# Mutating an antibody against a VOC domain-containing protein

Our target was a VOC domain-containing protein from Actinomycetes: MTVTLNHTIVPAADHREAARFFASVMGLEELPPAGRNGHFAPVRVNDTLTLDFMTVTDPEGHHLAFDVDPATFDAILSRIRTAGIPYGNDPTRPDNSRTDHPLCPRGLFFQDETGNLYEVMSPA

Our starting antibody Fv, with each chain numbered sequentially, was this: VH: EVQLVESGGGLVQPGGSLRLSCAASGFSISDYDIHWVRQAPGKGLEWVASINDDGDTISYADSVKGRFTISADTSKNTAYLQMNSLRAEDTAVYYCAREEEYEDDDPYYIGYKIDYWGQGTLVTVSS VL: DIQMTQSPSSLSASVGDRVTITCRASQSISKDLAWYQQKPGKAPKLLIYSASTLQSGVPSRFSGSRSGTDFTLTISSLQPEDFATYYCQQNYDDPLTFGQGTKVEIK

Nothing here was measured in an experiment; the structures and binding effects are all computational predictions.

## 1. Heavy D33H

Let's begin in CDR-H1, where heavy D33 hydrogen-bonded to target N37. Histidine in its place gave a predicted gain, and this mutant became the running best. The ring kept the hydrogen bond and also rested against N37, while heavy N52 picked up contacts with the same residue. A closer fit around that asparagine probably helped.

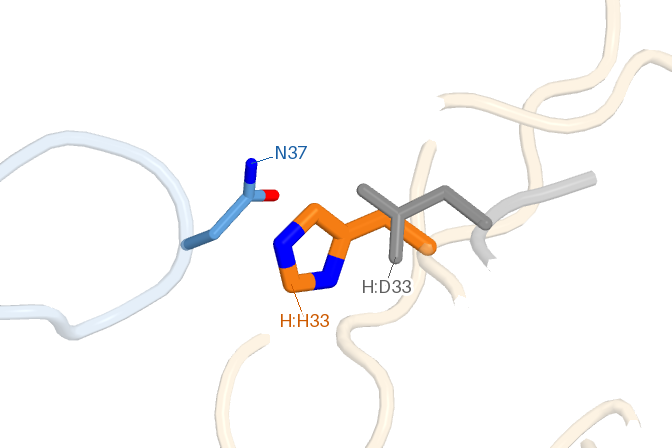
Heavy D33H beside target N37, with the old side chain in gray, the new one in orange and the target in blue. In every panel, a dashed line is a polar contact in that particular model; only those that persist from model to model count as bonds in the text.

## 2. Heavy N52R

Heavy N52, in CDR-H2, now lay against target N37 and hydrogen-bonded to its backbone. With arginine here, the mutant was expected to be a far weaker binder, so asparagine stayed. The arginine could not be placed reliably. We can only suspect that a long, positive side chain was a poor substitute in this snug, polar spot.

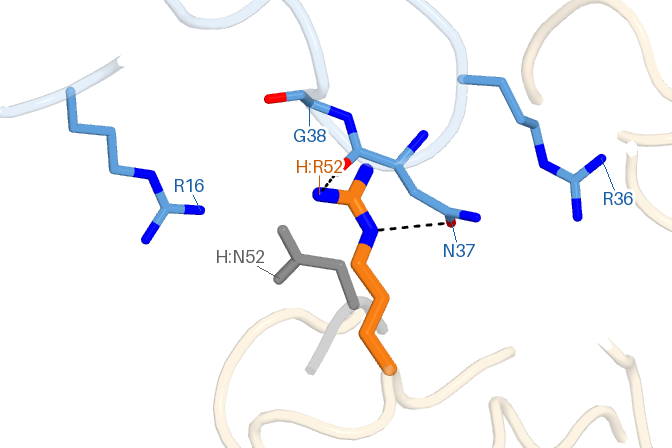
Heavy N52R with target R16, R36, N37 and G38.

## 3. Light D93W

Over in CDR-L3, light D93 only grazed target R36. Swapping it for tryptophan left predicted binding about level, and we kept the aspartate. The big ring merely brushed R36 too, and heavy H33 lost its hydrogen bond to target N37. Extra bulk apparently found little to hold on to.

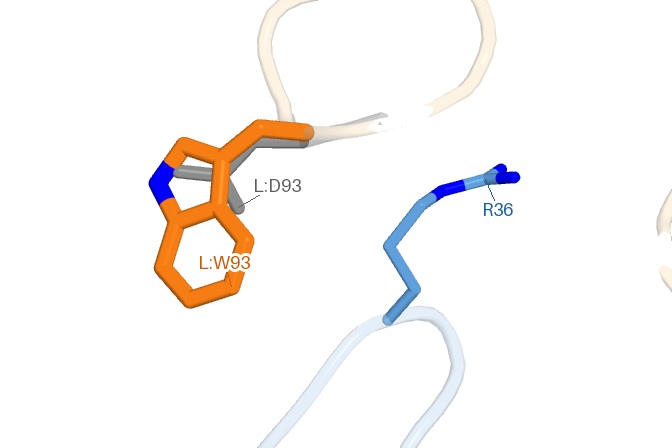
Light D93W near target R36.

## 4. Heavy H33I

Back at heavy 33, histidine both touched and hydrogen-bonded to target N37. The isoleucine mutant was expected to bind about as well, and histidine remained. Isoleucine kept only the packing. Heavy N52 traded its bond to the N37 backbone for another to that residue, and heavy E101 added one. So the histidine's hydrogen bond seemed dispensable, perhaps because neighbors could compensate.

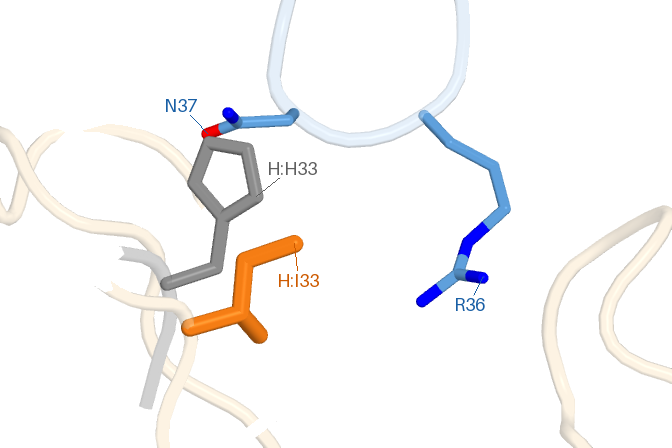
Heavy H33I with target R36 and N37.

## 5. Heavy D54Y + light N91T

Here two mutations came together. Heavy D54, in CDR-H2, leaned on the target's helical R16 and formed a salt bridge with it. Light N91, in CDR-L3, hydrogen-bonded through its backbone to target R36.

The pair was expected to make a stronger binder, and both mutations entered the running best. Heavy Y54 lay against R16 without the salt bridge, and light T91 preserved the backbone bond. Aromatic rings often sit well against arginine, but neither mutation was tested alone, so we cannot assign the credit.

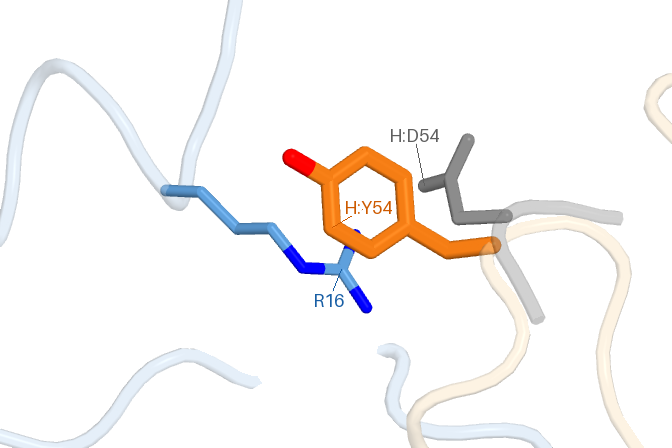
Heavy D54Y beside target R16.

## 6. Heavy D56L

Nearby in CDR-H2, heavy D56 also formed a salt bridge with target R16. Leucine brought a predicted loss and was dropped. It still touched R16 but could not pair with its charge. Meanwhile heavy N52 lost its packing on target N37, and heavy T57 came away from N37 and G38. The salt bridge may therefore have steadied the whole binder loop.

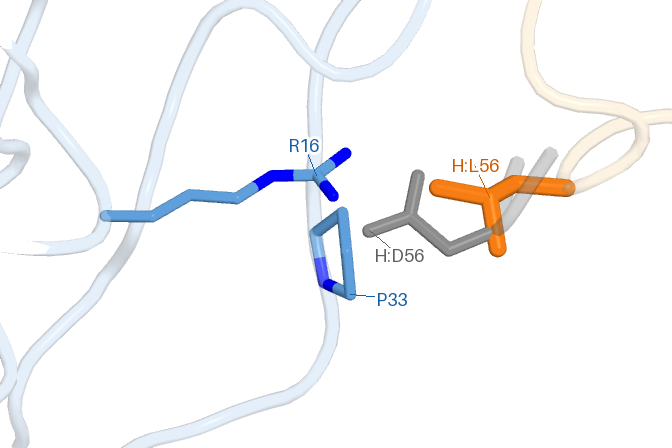
Heavy D56L with target R16 and P33.

## 7. Heavy T57Y

One position along, heavy T57 rested on target N37 and G38. Tyrosine here produced a large predicted gain, giving us a new running best. It kept those contacts and extended to target P33 and G35, while heavy D56 also reached P33. Why might that work? Glycines leave the backbone exposed and proline offers a nonpolar ring, so this target loop probably suited a broad, flat side chain.

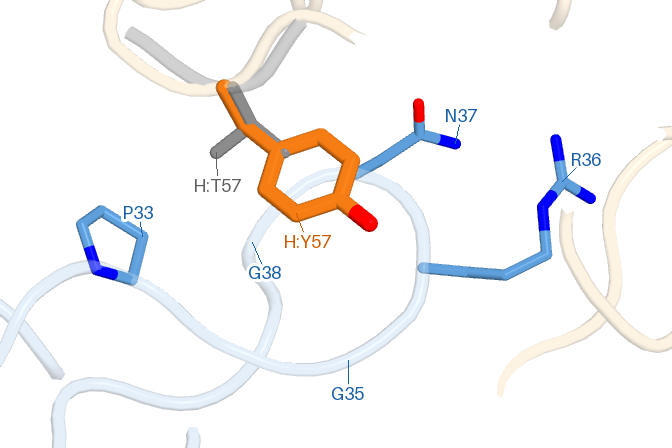
Heavy T57Y with target P33, G35, R36, N37 and G38.

## 8. Heavy P107D

Now to CDR-H3, where heavy P107 made only glancing contact with target M54 and V56. The aspartate mutant was expected to be a weaker binder, so proline stayed. Aspartate found no lasting partner, although heavy E103 gained a hydrogen bond to the backbone of target T57. The contacts explain little here; proline may have shaped the loop, or a charge may have been unwelcome near nonpolar residues.

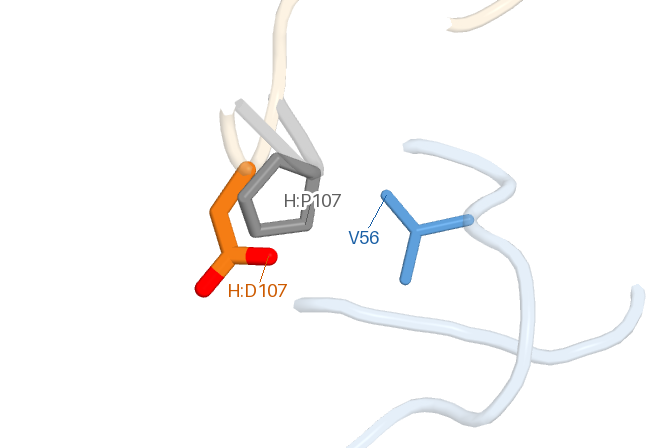
Heavy P107D near target V56.

## 9. Heavy I34M

Heavy I34, in CDR-H1, had no consistent contact with the target. Methionine made essentially no difference to predicted binding and was not adopted. It did not engage the target either, as you might expect of a conservative swap away from the contact surface.

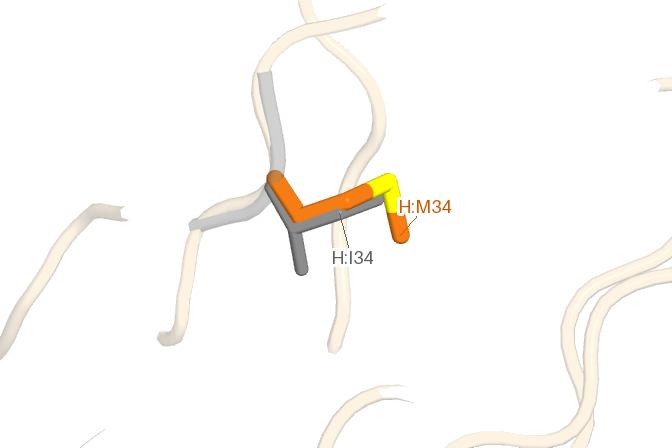
Heavy I34M, with no target residue close enough to draw.

## 10. Heavy I110H

Heavy I110, in CDR-H3, nestled against target H39 and M54. Putting histidine there led to a predicted loss, and we retained isoleucine. Histidine kept M54 and hydrogen-bonded to the backbone of target T55, and heavy Y108 also reached M54, but the contact with H39 disappeared. The new polar bond apparently did not repay the loss of a well-fitted hydrophobic side chain.

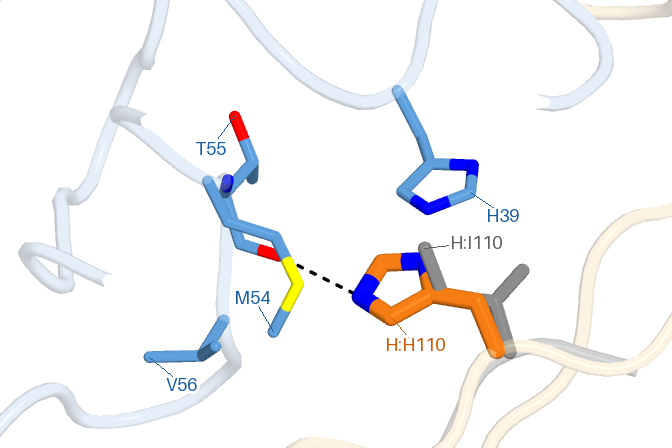
Heavy I110H with target H39, M54, T55 and V56.

## 11. Heavy H33D

In the running best, heavy H33 now simply rested against target N37. Restoring the original aspartate was expected to give a weaker binder, so histidine stayed. Yet aspartate both touched N37 and hydrogen-bonded to it, so the contacts alone don't account for this. Since isoleucine had matched histidine earlier, the likelier lesson was that this position disliked a partly buried negative charge.

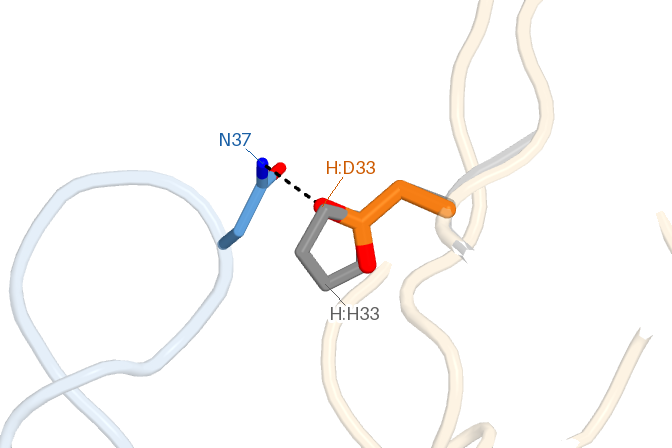
Heavy H33D beside target N37.

## 12. Heavy K113R

Heavy K113 belonged to CDR-H3 but had no steady hold on the target. With arginine, predicted binding was much the same, and the running best stood. Arginine kept the positive charge and likewise found no target partner, presumably leaving the interface undisturbed.

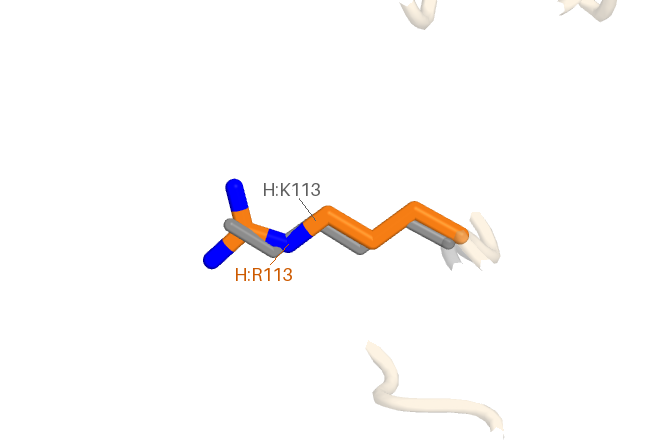
Heavy K113R, with no target residue near enough to show.

## 13. Heavy I34M + heavy K113R

This mutant combined mutations at heavy I34 and K113, both without stable target contacts. The prediction was again neither a gain nor a loss, and neither was kept. Both new side chains stayed clear of the target, with no sign that they helped each other.

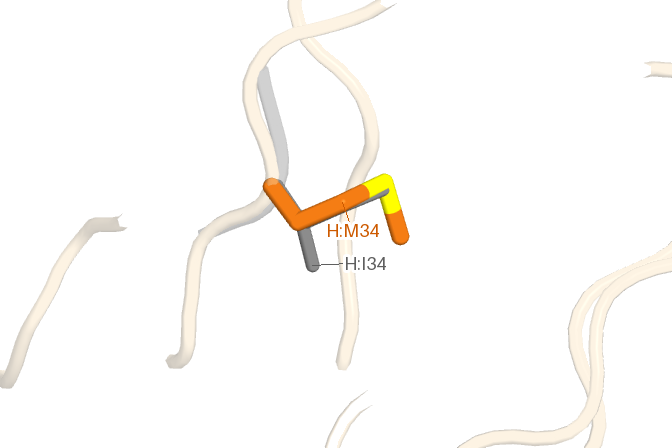
Heavy I34M in the double mutant, with no target residue within drawing range.

## 14. Heavy D56M

We returned to heavy D56, which by now touched target P33 as well as forming its salt bridge with R16. Methionine caused a large predicted loss and was set aside. It managed only to lie against R16. Heavy H33 regained its hydrogen bond to target N37, but heavy N52 lost its bond to that residue's backbone, heavy Y54 left R16, and heavy Y57 left target G35. As with leucine, removing the charge pair seemed to loosen CDR-H2.

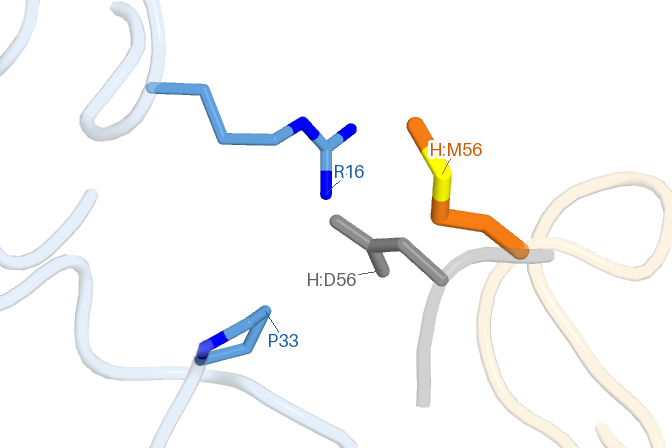
Heavy D56M with target R16 and P33.

## 15. Heavy E100S + heavy K113R

Heavy E100 and K113 both sat in CDR-H3 without a persistent target contact. Changing them to serine and arginine left expected binding about where it was, so we carried neither forward. The replacements did not engage the target, suggesting that heavy E100's charge mattered little, at least in this combination.

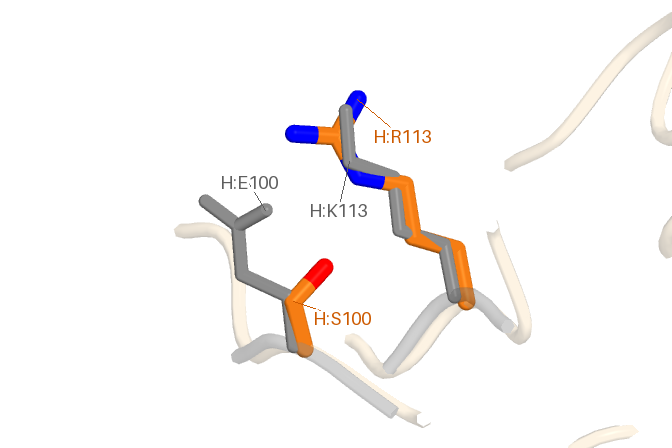
Heavy E100S + heavy K113R, with no target residue close enough to appear.

## 16. Heavy E99K

Next door, heavy E99 formed a salt bridge with target R36 and a hydrogen bond with N37. The lysine mutant was expected to be a much weaker binder, and glutamate stayed.

Lysine kept the bond to N37 but lost the salt bridge. R36 found new partners in light D32 and the backbones of heavy I110 and light Y92. However, heavy Y57 lost target P33 and G35, and heavy Y112 lost its hydrogen bond to target H39. Like charges probably pushed R36 aside and disturbed the fit of its loop.

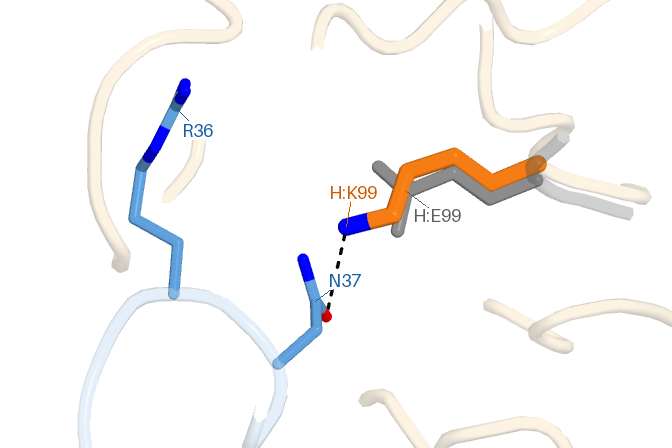
Heavy E99K with target R36 and N37.

## What this target wants

The best design overall came from mutant 7, carrying heavy D33H + heavy D54Y + heavy T57Y + light N91T. It was expected to be a far stronger binder than the start, and its interface was modelled with confidence.

Here is its sequence: VH: EVQLVESGGGLVQPGGSLRLSCAASGFSISDYHIHWVRQAPGKGLEWVASINDYGDYISYADSVKGRFTISADTSKNTAYLQMNSLRAEDTAVYYCAREEEYEDDDPYYIGYKIDYWGQGTLVTVSS VL: DIQMTQSPSSLSASVGDRVTITCRASQSISKDLAWYQQKPGKAPKLLIYSASTLQSGVPSRFSGSRSGTDFTLTISSLQPEDFATYYCQQTYDDPLTFGQGTKVEIK

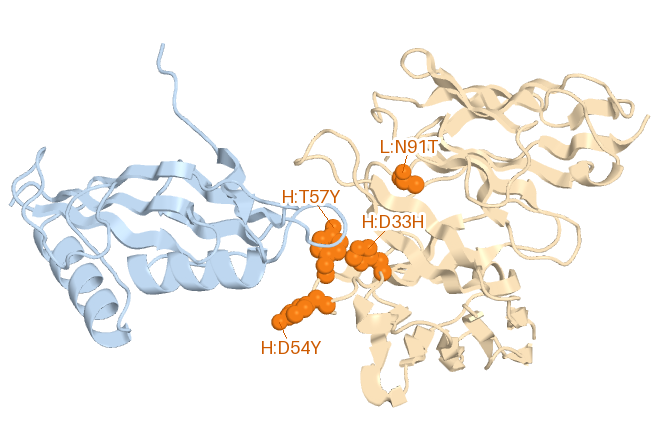
The final complex, with the target in pale blue, the binder in pale orange and the side chains that differ from the start as orange spheres.

So what should you take home? The predictions favored an acidic partner for each of two target arginines: heavy D56 for R16, and heavy E99 for R36. Heavy Y54 also lay against R16, while heavy Y112 and light T91, D94 and L96 helped surround R36.

Along the target loop from P33 to G38, they favored a broad aromatic side chain at heavy 57. Around target N37, they favored the compact, polar asparagine at heavy 52 and histidine or isoleucine at heavy 33.

Against target H39 and M54, they preferred hydrophobic isoleucine at heavy 110. Heavy Y108 covered target I9, P11 and V56 and hydrogen-bonded to H62, though it was never varied.

Finally, the predictions argued against hydrophobic replacements at heavy 56, positive charges at heavy 52 or 99, aspartate at heavy 33 or 107, and histidine at heavy 110. The mutations tried at heavy 34, 100 and 113 and light 93, which had little or no target contact, offered no predicted gain.